# Binder replacements against a Deinococcus alkaline shock protein-related protein

Target, an alkaline shock protein-related protein from Deinococcus: MATPEVDISKSVLLDIAATTLEGIEGTEIAAAPLKMGEVIRNQPGSRRPRALRVTREGQDVTVDLGLNVDYGRNLLAVSQQAQRAVRENIELMTGLKVRAVNVAVQGVCLPRGQAS

Starting minibinder: NEAAMRVLDEAERVLEEAEGMSEAEQERLYREYARKFKAKSRSVDDPAEKFAYDNQSTAFKLLLVMGPGSEAAKILFANAVKNARKYLRRLDAQ

Predicted starting complex, target first:
């Protein structure tokens, strides 16, 4: 049994991006904007409708993500941090080129009294 | 960048030490190091150290996400270390 080289599927790229974003304080991946129905949803669950999408064209990767950011954080700085971290980790781990990491701040998390 | 290189050395050593452990022990170890390295990345001021800790914290977390026995995750981990060293050497340029 051999592991000659790793296959870099979209699932792996999604795992890298999501894991990277979990490491950024004061953020969470937002829910996908389902109102337009533009997201192709094959699996519910974790599957959670999340605003994270990876597109691959050959050796080039584009990441689109939406963030909810904690109240009081600098939205631009956090967005730039997310862009840098996701690009770096994908490139370091896979060798693929990240053409873009597009970040949209979709919401702000309140210190308390959030909708749950 | 010598301190940052030591972070990468430590990460490799942890993965080597884990080879003889059960999967339950590996999960515990990888979670511990993911947390430790994340905390370190926030506490150090040196950008190279911060980069190394942050990248390797993510690498340990990826081992948990993909499974501690995942050969694909181990290859990605090795790639991350190799490429981080290459990046750090270019910054060194000394």
């Amino acid at each position: 049994m051999a592991t000659p080289e790793v296959d870099i599927s979209k699932s792996v790229l999604l795992d890298i991006a999501a894991t990277t974003l979990e490491g950024i304080e004061g953020t969470e991946i937002a829910a996908a904007p389902l109102k337009m129905g533009e997201v192709i949803r094959n699996q519910p669950g974790s599957r959670r409708p999340r605003a994270l999408r990876v597109t691959r064209e050959g050796q080039d990767v584009t990441v689109d993500l939406g963030l909810n950011v904690d109240y009081g954080r600098n939205l631009l700085a956090v967005s730039q941090q997310a862009q840098r971290a996701v690009r770096e980790n994908i490139e370091l781990m896979t060798g693929l080129k990240v053409r873009a990491v597009n970040v949209a701040v979709q919401g702000v998390c309140l210190p308390r009294g959030q909708a749950s | 960048n010598e301190a940052a290189m030591r972070v990468l050395d430590e990460a490799e050593r942890v993965l080597e030490e884990a080879e003889g452990m059960s999967e339950a022990e590996q999960e515990r170890l990888y979670r511990e190091y993911a947390r430790k390295f994340k905390a370190k990345s926030r506490s150090v001021d040196d950008p190279a150290e911060k980069f190394a800790y942050d990248n390797q914290s993510t690498a340990f977390k990826l081992l948990l996400v993909m499974g501690p026995g995942s050969e694909a995750a181990k290859i990605l981990f090795a790639n991350a270390v190799k490429n981080a060293r290459k990046y750090l050497r270019r910054l060194d340029a000394q």

All structures are computed, so every binding effect is a prediction rather than a measurement.

## Round 1: N55D and L62N

On binder helix 3, N55 hydrogen-bonds to target N89, and L62 rests against target D15 and I16. The variant is dropped, as it is predicted to bind far worse than the starting design, which remains the current lead. No reliable binding arrangement emerges. Burying a polar group in place of leucine may be costly, although the new charge at 55 could also contribute.

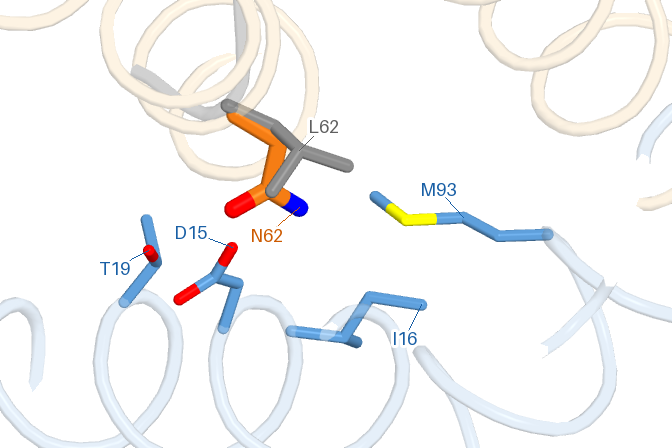
L62N overlaid on the earlier pose near target D15, I16, T19 and M93, with the old side chain gray, the new one orange and target residues blue. These views use one predicted model apiece and draw its polar contacts as dashes; the text goes by what most predictions agree on, which may be fewer bonds.

## Round 2: I75L and N79L

On binder helix 4, I75 has no stable partner, while N79 touches target M93 and hydrogen-bonds to its backbone. Next to the current lead, this variant is predicted to bind far worse. L75 reaches target V6 and L79 meets target T94, but links to target E25 and N89 disappear. Leucine's side chain cannot supply the backbone hydrogen bond, which may explain part of the decline.

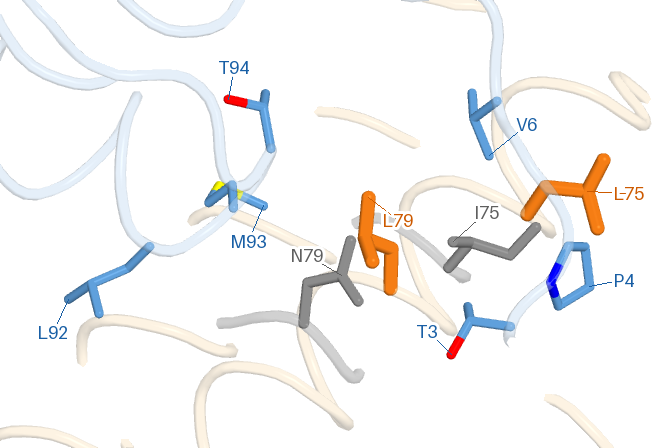
N79L and I75L with target V6, M93 and T94.

## Round 3: A80P

Binder A80, in helix 4, only grazes target L92 and M93. With proline here, the modeled interaction loses much of its strength against the current lead. P80 contacts target M93, but neighboring binder N79 loses its hydrogen bond. Proline lacks a backbone NH and probably distorts this helical turn.

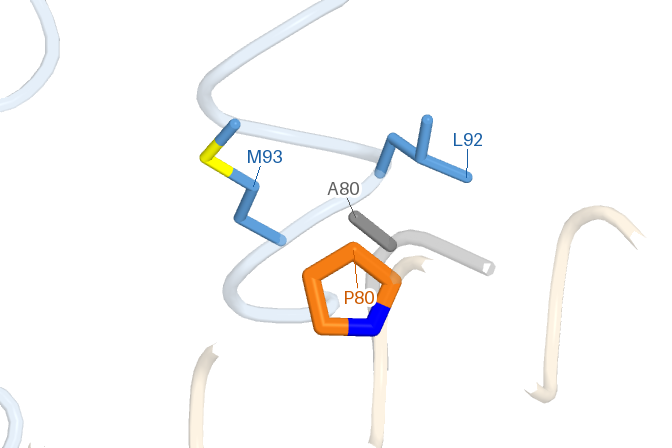
A80P beside target L92 and M93.

## Round 4: V65M and L76V

Binder V65 (helix 3) touches target D15, and binder L76 (helix 4) touches target M93. The predicted interaction suffers badly. The variant finds no dependable placement on the target. Valine may be too short to fill leucine's space, but the replacements are not tested separately.

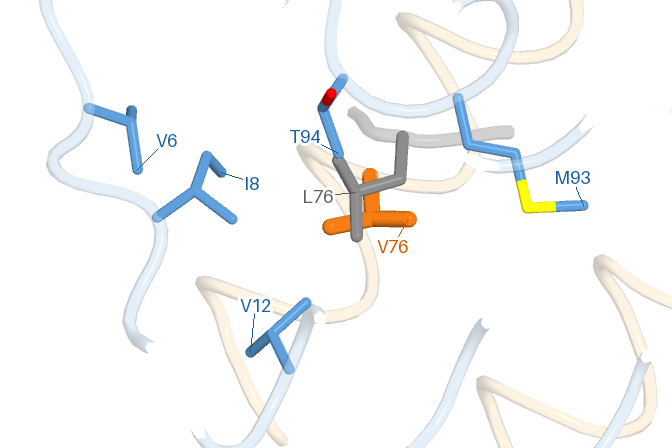
L76V among target V6, I8, V12 and M93.

## Round 5: A80M and N83W

In binder helix 4, A80 sits at the edge of target L92 and M93, while N83 contacts that leucine and hydrogen-bonds to its backbone. After both replacements, the binder is expected to bind far more loosely. The modeled complex is too uncertain to show contacts. Added bulk and loss of the asparagine's hydrogen bond are both plausible causes.

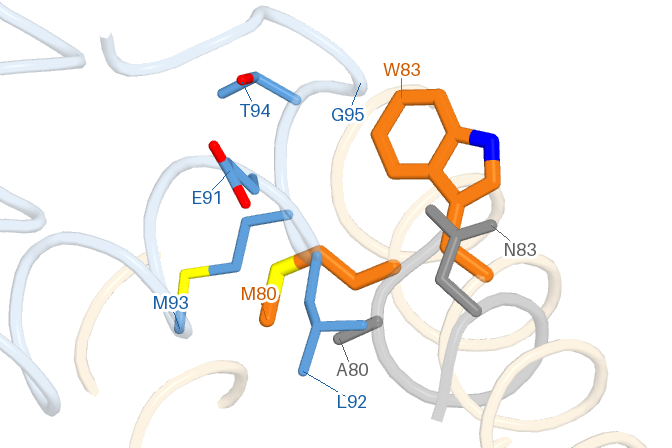
N83W and A80M along target residues E91 to G95.

## Round 6: T58E and K61L

Binder T58 and K61, in helix 3, both lie against target T19, and T58 also meets target M93. The variant is discarded, with much weaker predicted binding. It has no well-defined bound position. Glutamate may push a charge into a largely nonpolar patch, though an effect of K61L cannot be excluded.

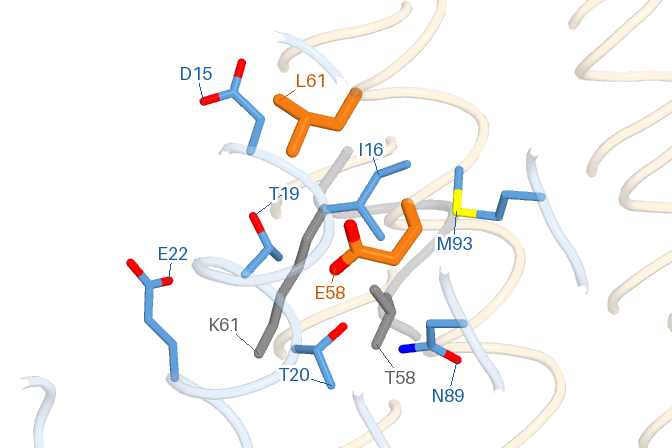
T58E and K61L near target T19, E22 and M93.

## Round 7: R42V and V65M

Binder R42, in helix 2, forms a salt bridge with target E25, and binder V65 contacts target D15. Compared with the current lead, the variant binds far worse in the prediction. M65 spreads across target D15, A18 and T19, but V42 has no lasting contact and binder L76 leaves target M93. The lost charge pair and packing may outweigh methionine's longer reach.

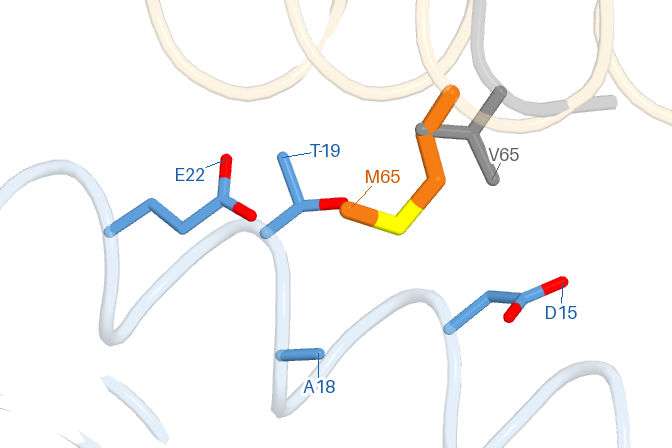
V65M with target D15, A18, T19 and E22.

## Round 8: T58L and A80F

Binder T58 sits against target T19 and M93, while binder A80 skims target L92 and M93. The computed interaction is much weaker than that of the current lead. No trustworthy complex results. Both side chains grow near target M93, so crowding is a possible cause.

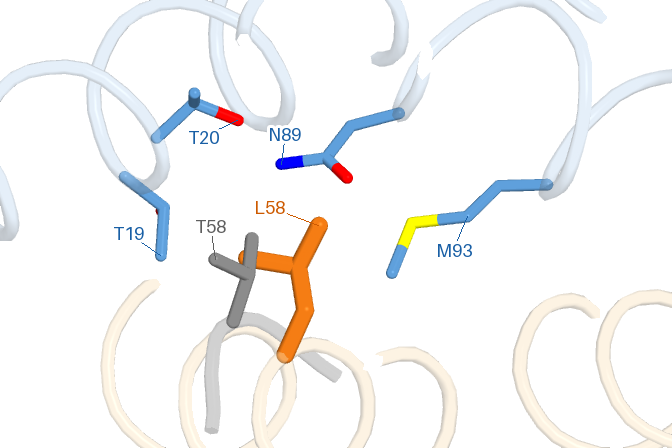
T58L among target T19, T20, N89 and M93.

## Round 9: L62A and V65I

On binder helix 3, L62 covers target D15 and I16, and V65 shares the aspartate. The modeled interaction with the target suffers severely. The binder's placement becomes uncertain. Alanine probably leaves a gap where leucine sat, although V65I may share responsibility.

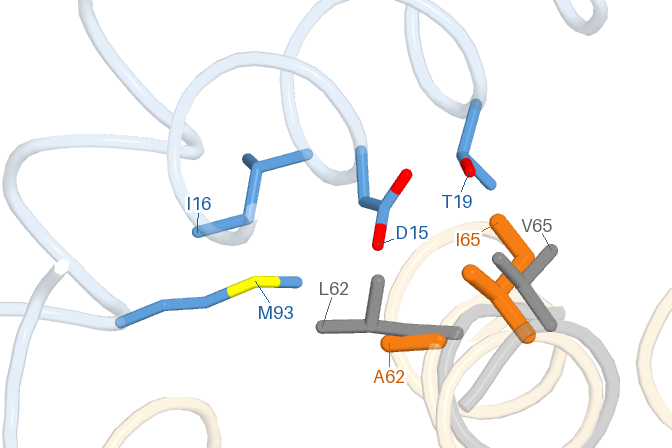
L62A and V65I overlaid on the earlier pose, with target D15, I16, T19 and M93.

## Round 10: N79M

Binder N79, which hydrogen-bonds to the backbone of target M93, now changes alone. After N79M, binding is expected to be far looser. M79 lies against target T94, while binder N55 and L76 lose their respective contacts with target N89 and M93. Together with round 2, this suggests that nonpolar contact cannot substitute for an amide that holds helix 4 in place.

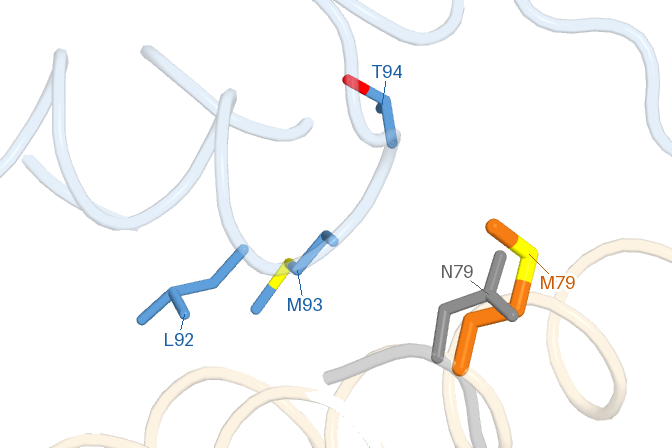
N79M beside target L92, M93 and T94.

## Round 11: L62F and A80L

Binder L62 contacts target D15 and I16, and binder A80 brushes target L92 and M93. This variant is set aside, with far poorer predicted binding. F62 adds target M93 and L80 presses on target L92 and M93, but binder T58 loses that methionine. The larger residues may displace existing packing, so added contacts need not mean a better fit.

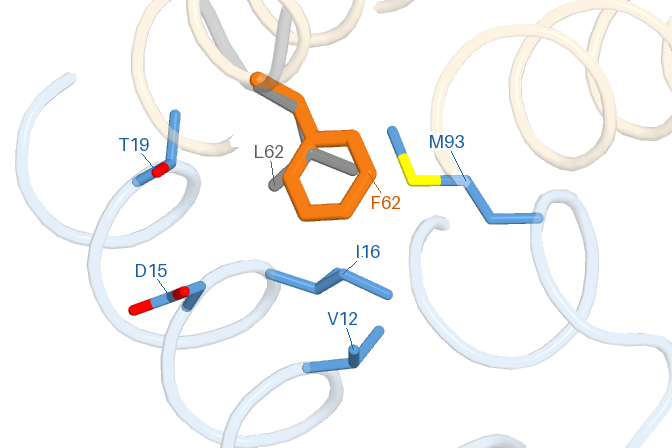
L62F with target D15, I16 and M93.

## Round 12: T58V and I75Y

Binder T58 touches target T19 and M93, whereas binder I75 makes no consistent contact. Next to the current lead, the variant is predicted to bind better, and both replacements are carried forward. V58 keeps threonine's partners and adds target T20, binder L62 gains target M93, and Y75 just brushes target E5 and I8. Valine preserves threonine's branched shape while exchanging a hydroxyl for a methyl, which plausibly suits this patch. Either replacement could account for the gain.

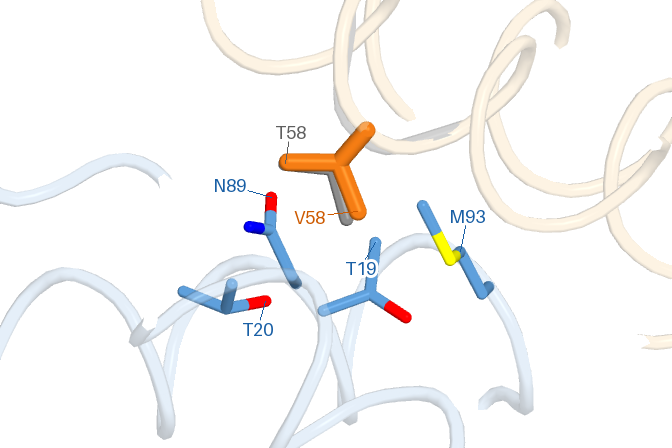
T58V among target T19, T20, N89 and M93.

## Round 13: V65I and M66R

In helix 3 of the current lead, V65 contacts target D15, and M66 only lightly meets target V12 and D15. The variant's modeled interaction loses strength, and the lead stands. I65 retains valine's contact, while R66 touches target V12, hydrogen-bonds to target S11 and forms a salt bridge with target D15. These contacts do not explain the decline, though removing water from charged groups may cost more than pairing them returns.

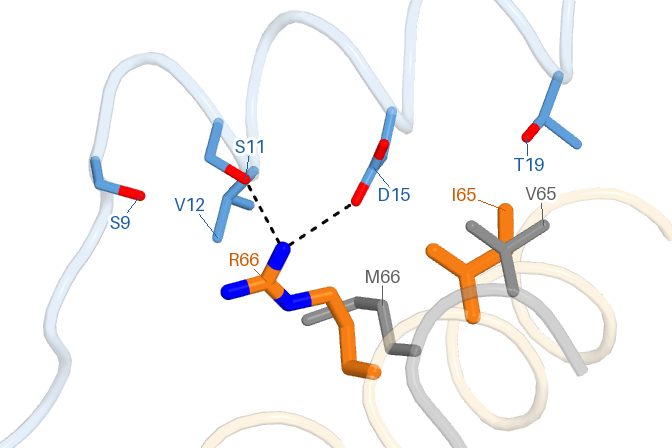
M66R and V65I near target S11, V12 and D15.

## Round 14: R42K and A80F

Binder R42 lies along target E25 in a salt bridge, and binder A80 scarcely reaches target L92 and M93. The predicted interaction suffers greatly. K42 hardly meets the glutamate, despite keeping the charge. F80 contacts target N89, L92 and M93, while binder V58 and N79 lose their packing against that methionine. Both the missing salt bridge and crowding by the ring may contribute.

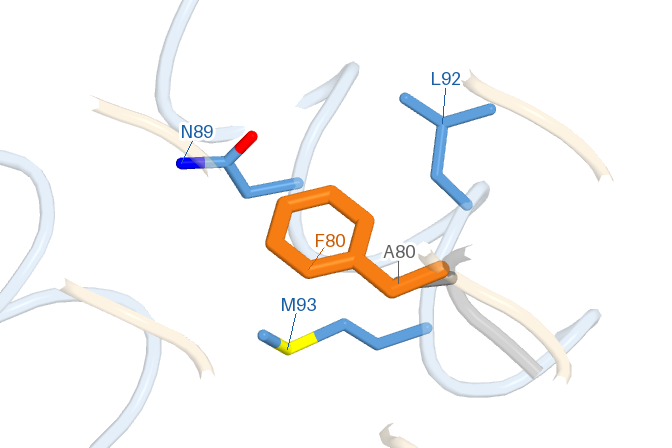
A80F with target N89, L92 and M93.

## Round 15: A72T

Binder A72, in helix 4, has no persistent contact with the target. After A72T, the binder is expected to bind more tightly, and it becomes the current lead. T72 now rests on target V12. Because this replacement comes alone, the gain belongs to it, probably because the slightly larger side chain spans a gap that alanine leaves open.

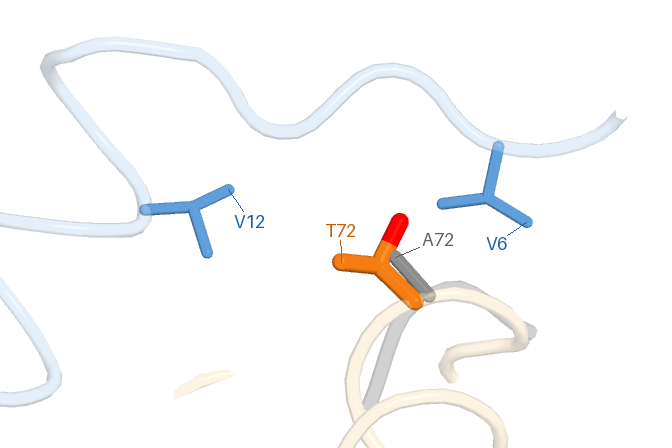
A72T beside target V6 and V12.

## Round 16: L76W

In the current lead, L76 nestles among target V12, I16 and M93. The L76W variant is dropped, as its computed binding is far worse. No credible bound arrangement remains. Tryptophan is probably too large for a hydrophobic recess that leucine already fills.

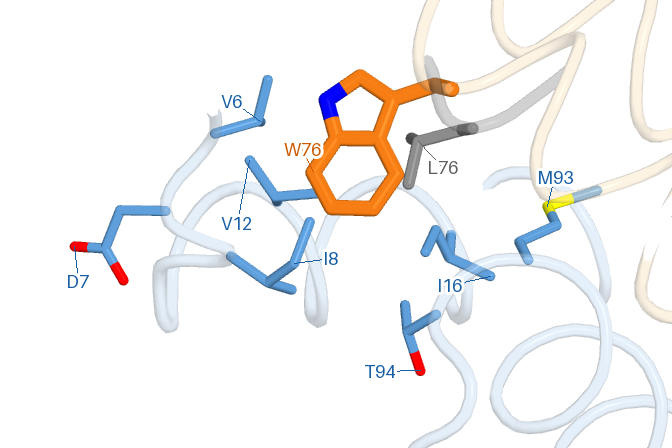
L76W overlaid on the earlier pose, with target I8, V12, I16 and M93.

## Round 17: Y75M and N83L

Binder Y75 now lies against target V6 and I8, while binder N83 touches target L92 and hydrogen-bonds to its backbone. Relative to the current lead, the variant is predicted to bind far worse and is not kept. M75 retains only target V6, and L83 touches target L92 without the hydrogen bond. Either loss may matter, and a new bond from binder K38 to the backbone of target G23 evidently does not compensate.

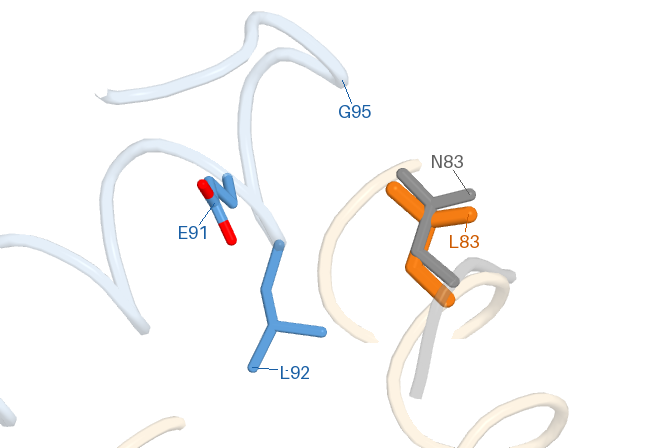
N83L near target E91, L92 and G95.

## Round 18: N55I and Y87K

Binder N55 (helix 3) hydrogen-bonds to target N89 and touches target L92, while binder Y87 (helix 4) has no regular partner. The modeled interaction gains strength over the current lead, and both replacements are kept. I55 gives up the hydrogen bond but stays on target L92. K87 forms a salt bridge with target E88, which binder F51 now also touches. The charge pair, a more hydrophobic neighbor for the target leucine, or both may be responsible.

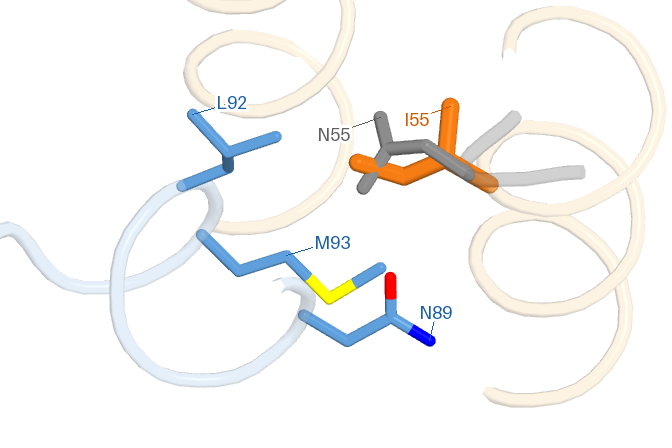
N55I with target N89, L92 and M93.

## The final design and what the target favors

The best design carries N55I, T58V, A72T, I75Y and Y87K. It has a confidently modeled interface and is predicted to bind far better than the start.

Final sequence: NEAAMRVLDEAERVLEEAEGMSEAEQERLYREYARKFKAKSRSVDDPAEKFAYDIQSVAFKLLLVMGPGSETAKYLFANAVKNARKKLRRLDAQ

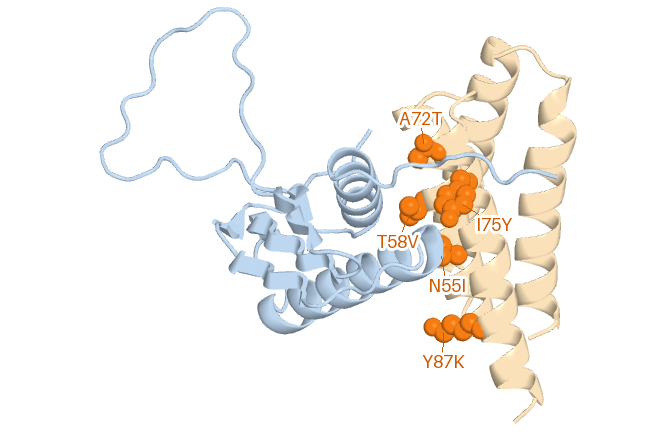
The final complex, with the target pale blue, the binder pale orange and side chains that differ from the start as orange spheres.

The predictions favor a closely fitted nonpolar face on binder helices 3 and 4. Binder V58, L62 and L76 surround target M93 and together cover target V12, I16 and T19. On one flank, binder F51 and I55 meet target L92. On the other, the binder's small T72 and aromatic Y75 extend the contact toward target V6, I8 and V12.

Around this core, they favor asparagines at binder positions 79 and 83, bonded to the backbone of target M93 and L92, with the clearest evidence at 79. They also favor binder R42 opposite target E25 and binder K87 opposite target E88, although both positions are tested only in paired replacements.

The predictions argue against proline at binder position 80, tryptophan at 76 and nonpolar residues at 79. Less directly, paired replacements warn against enlarging binder A80, placing charge or extra bulk at 58, shortening L76, or exchanging L62 or V65.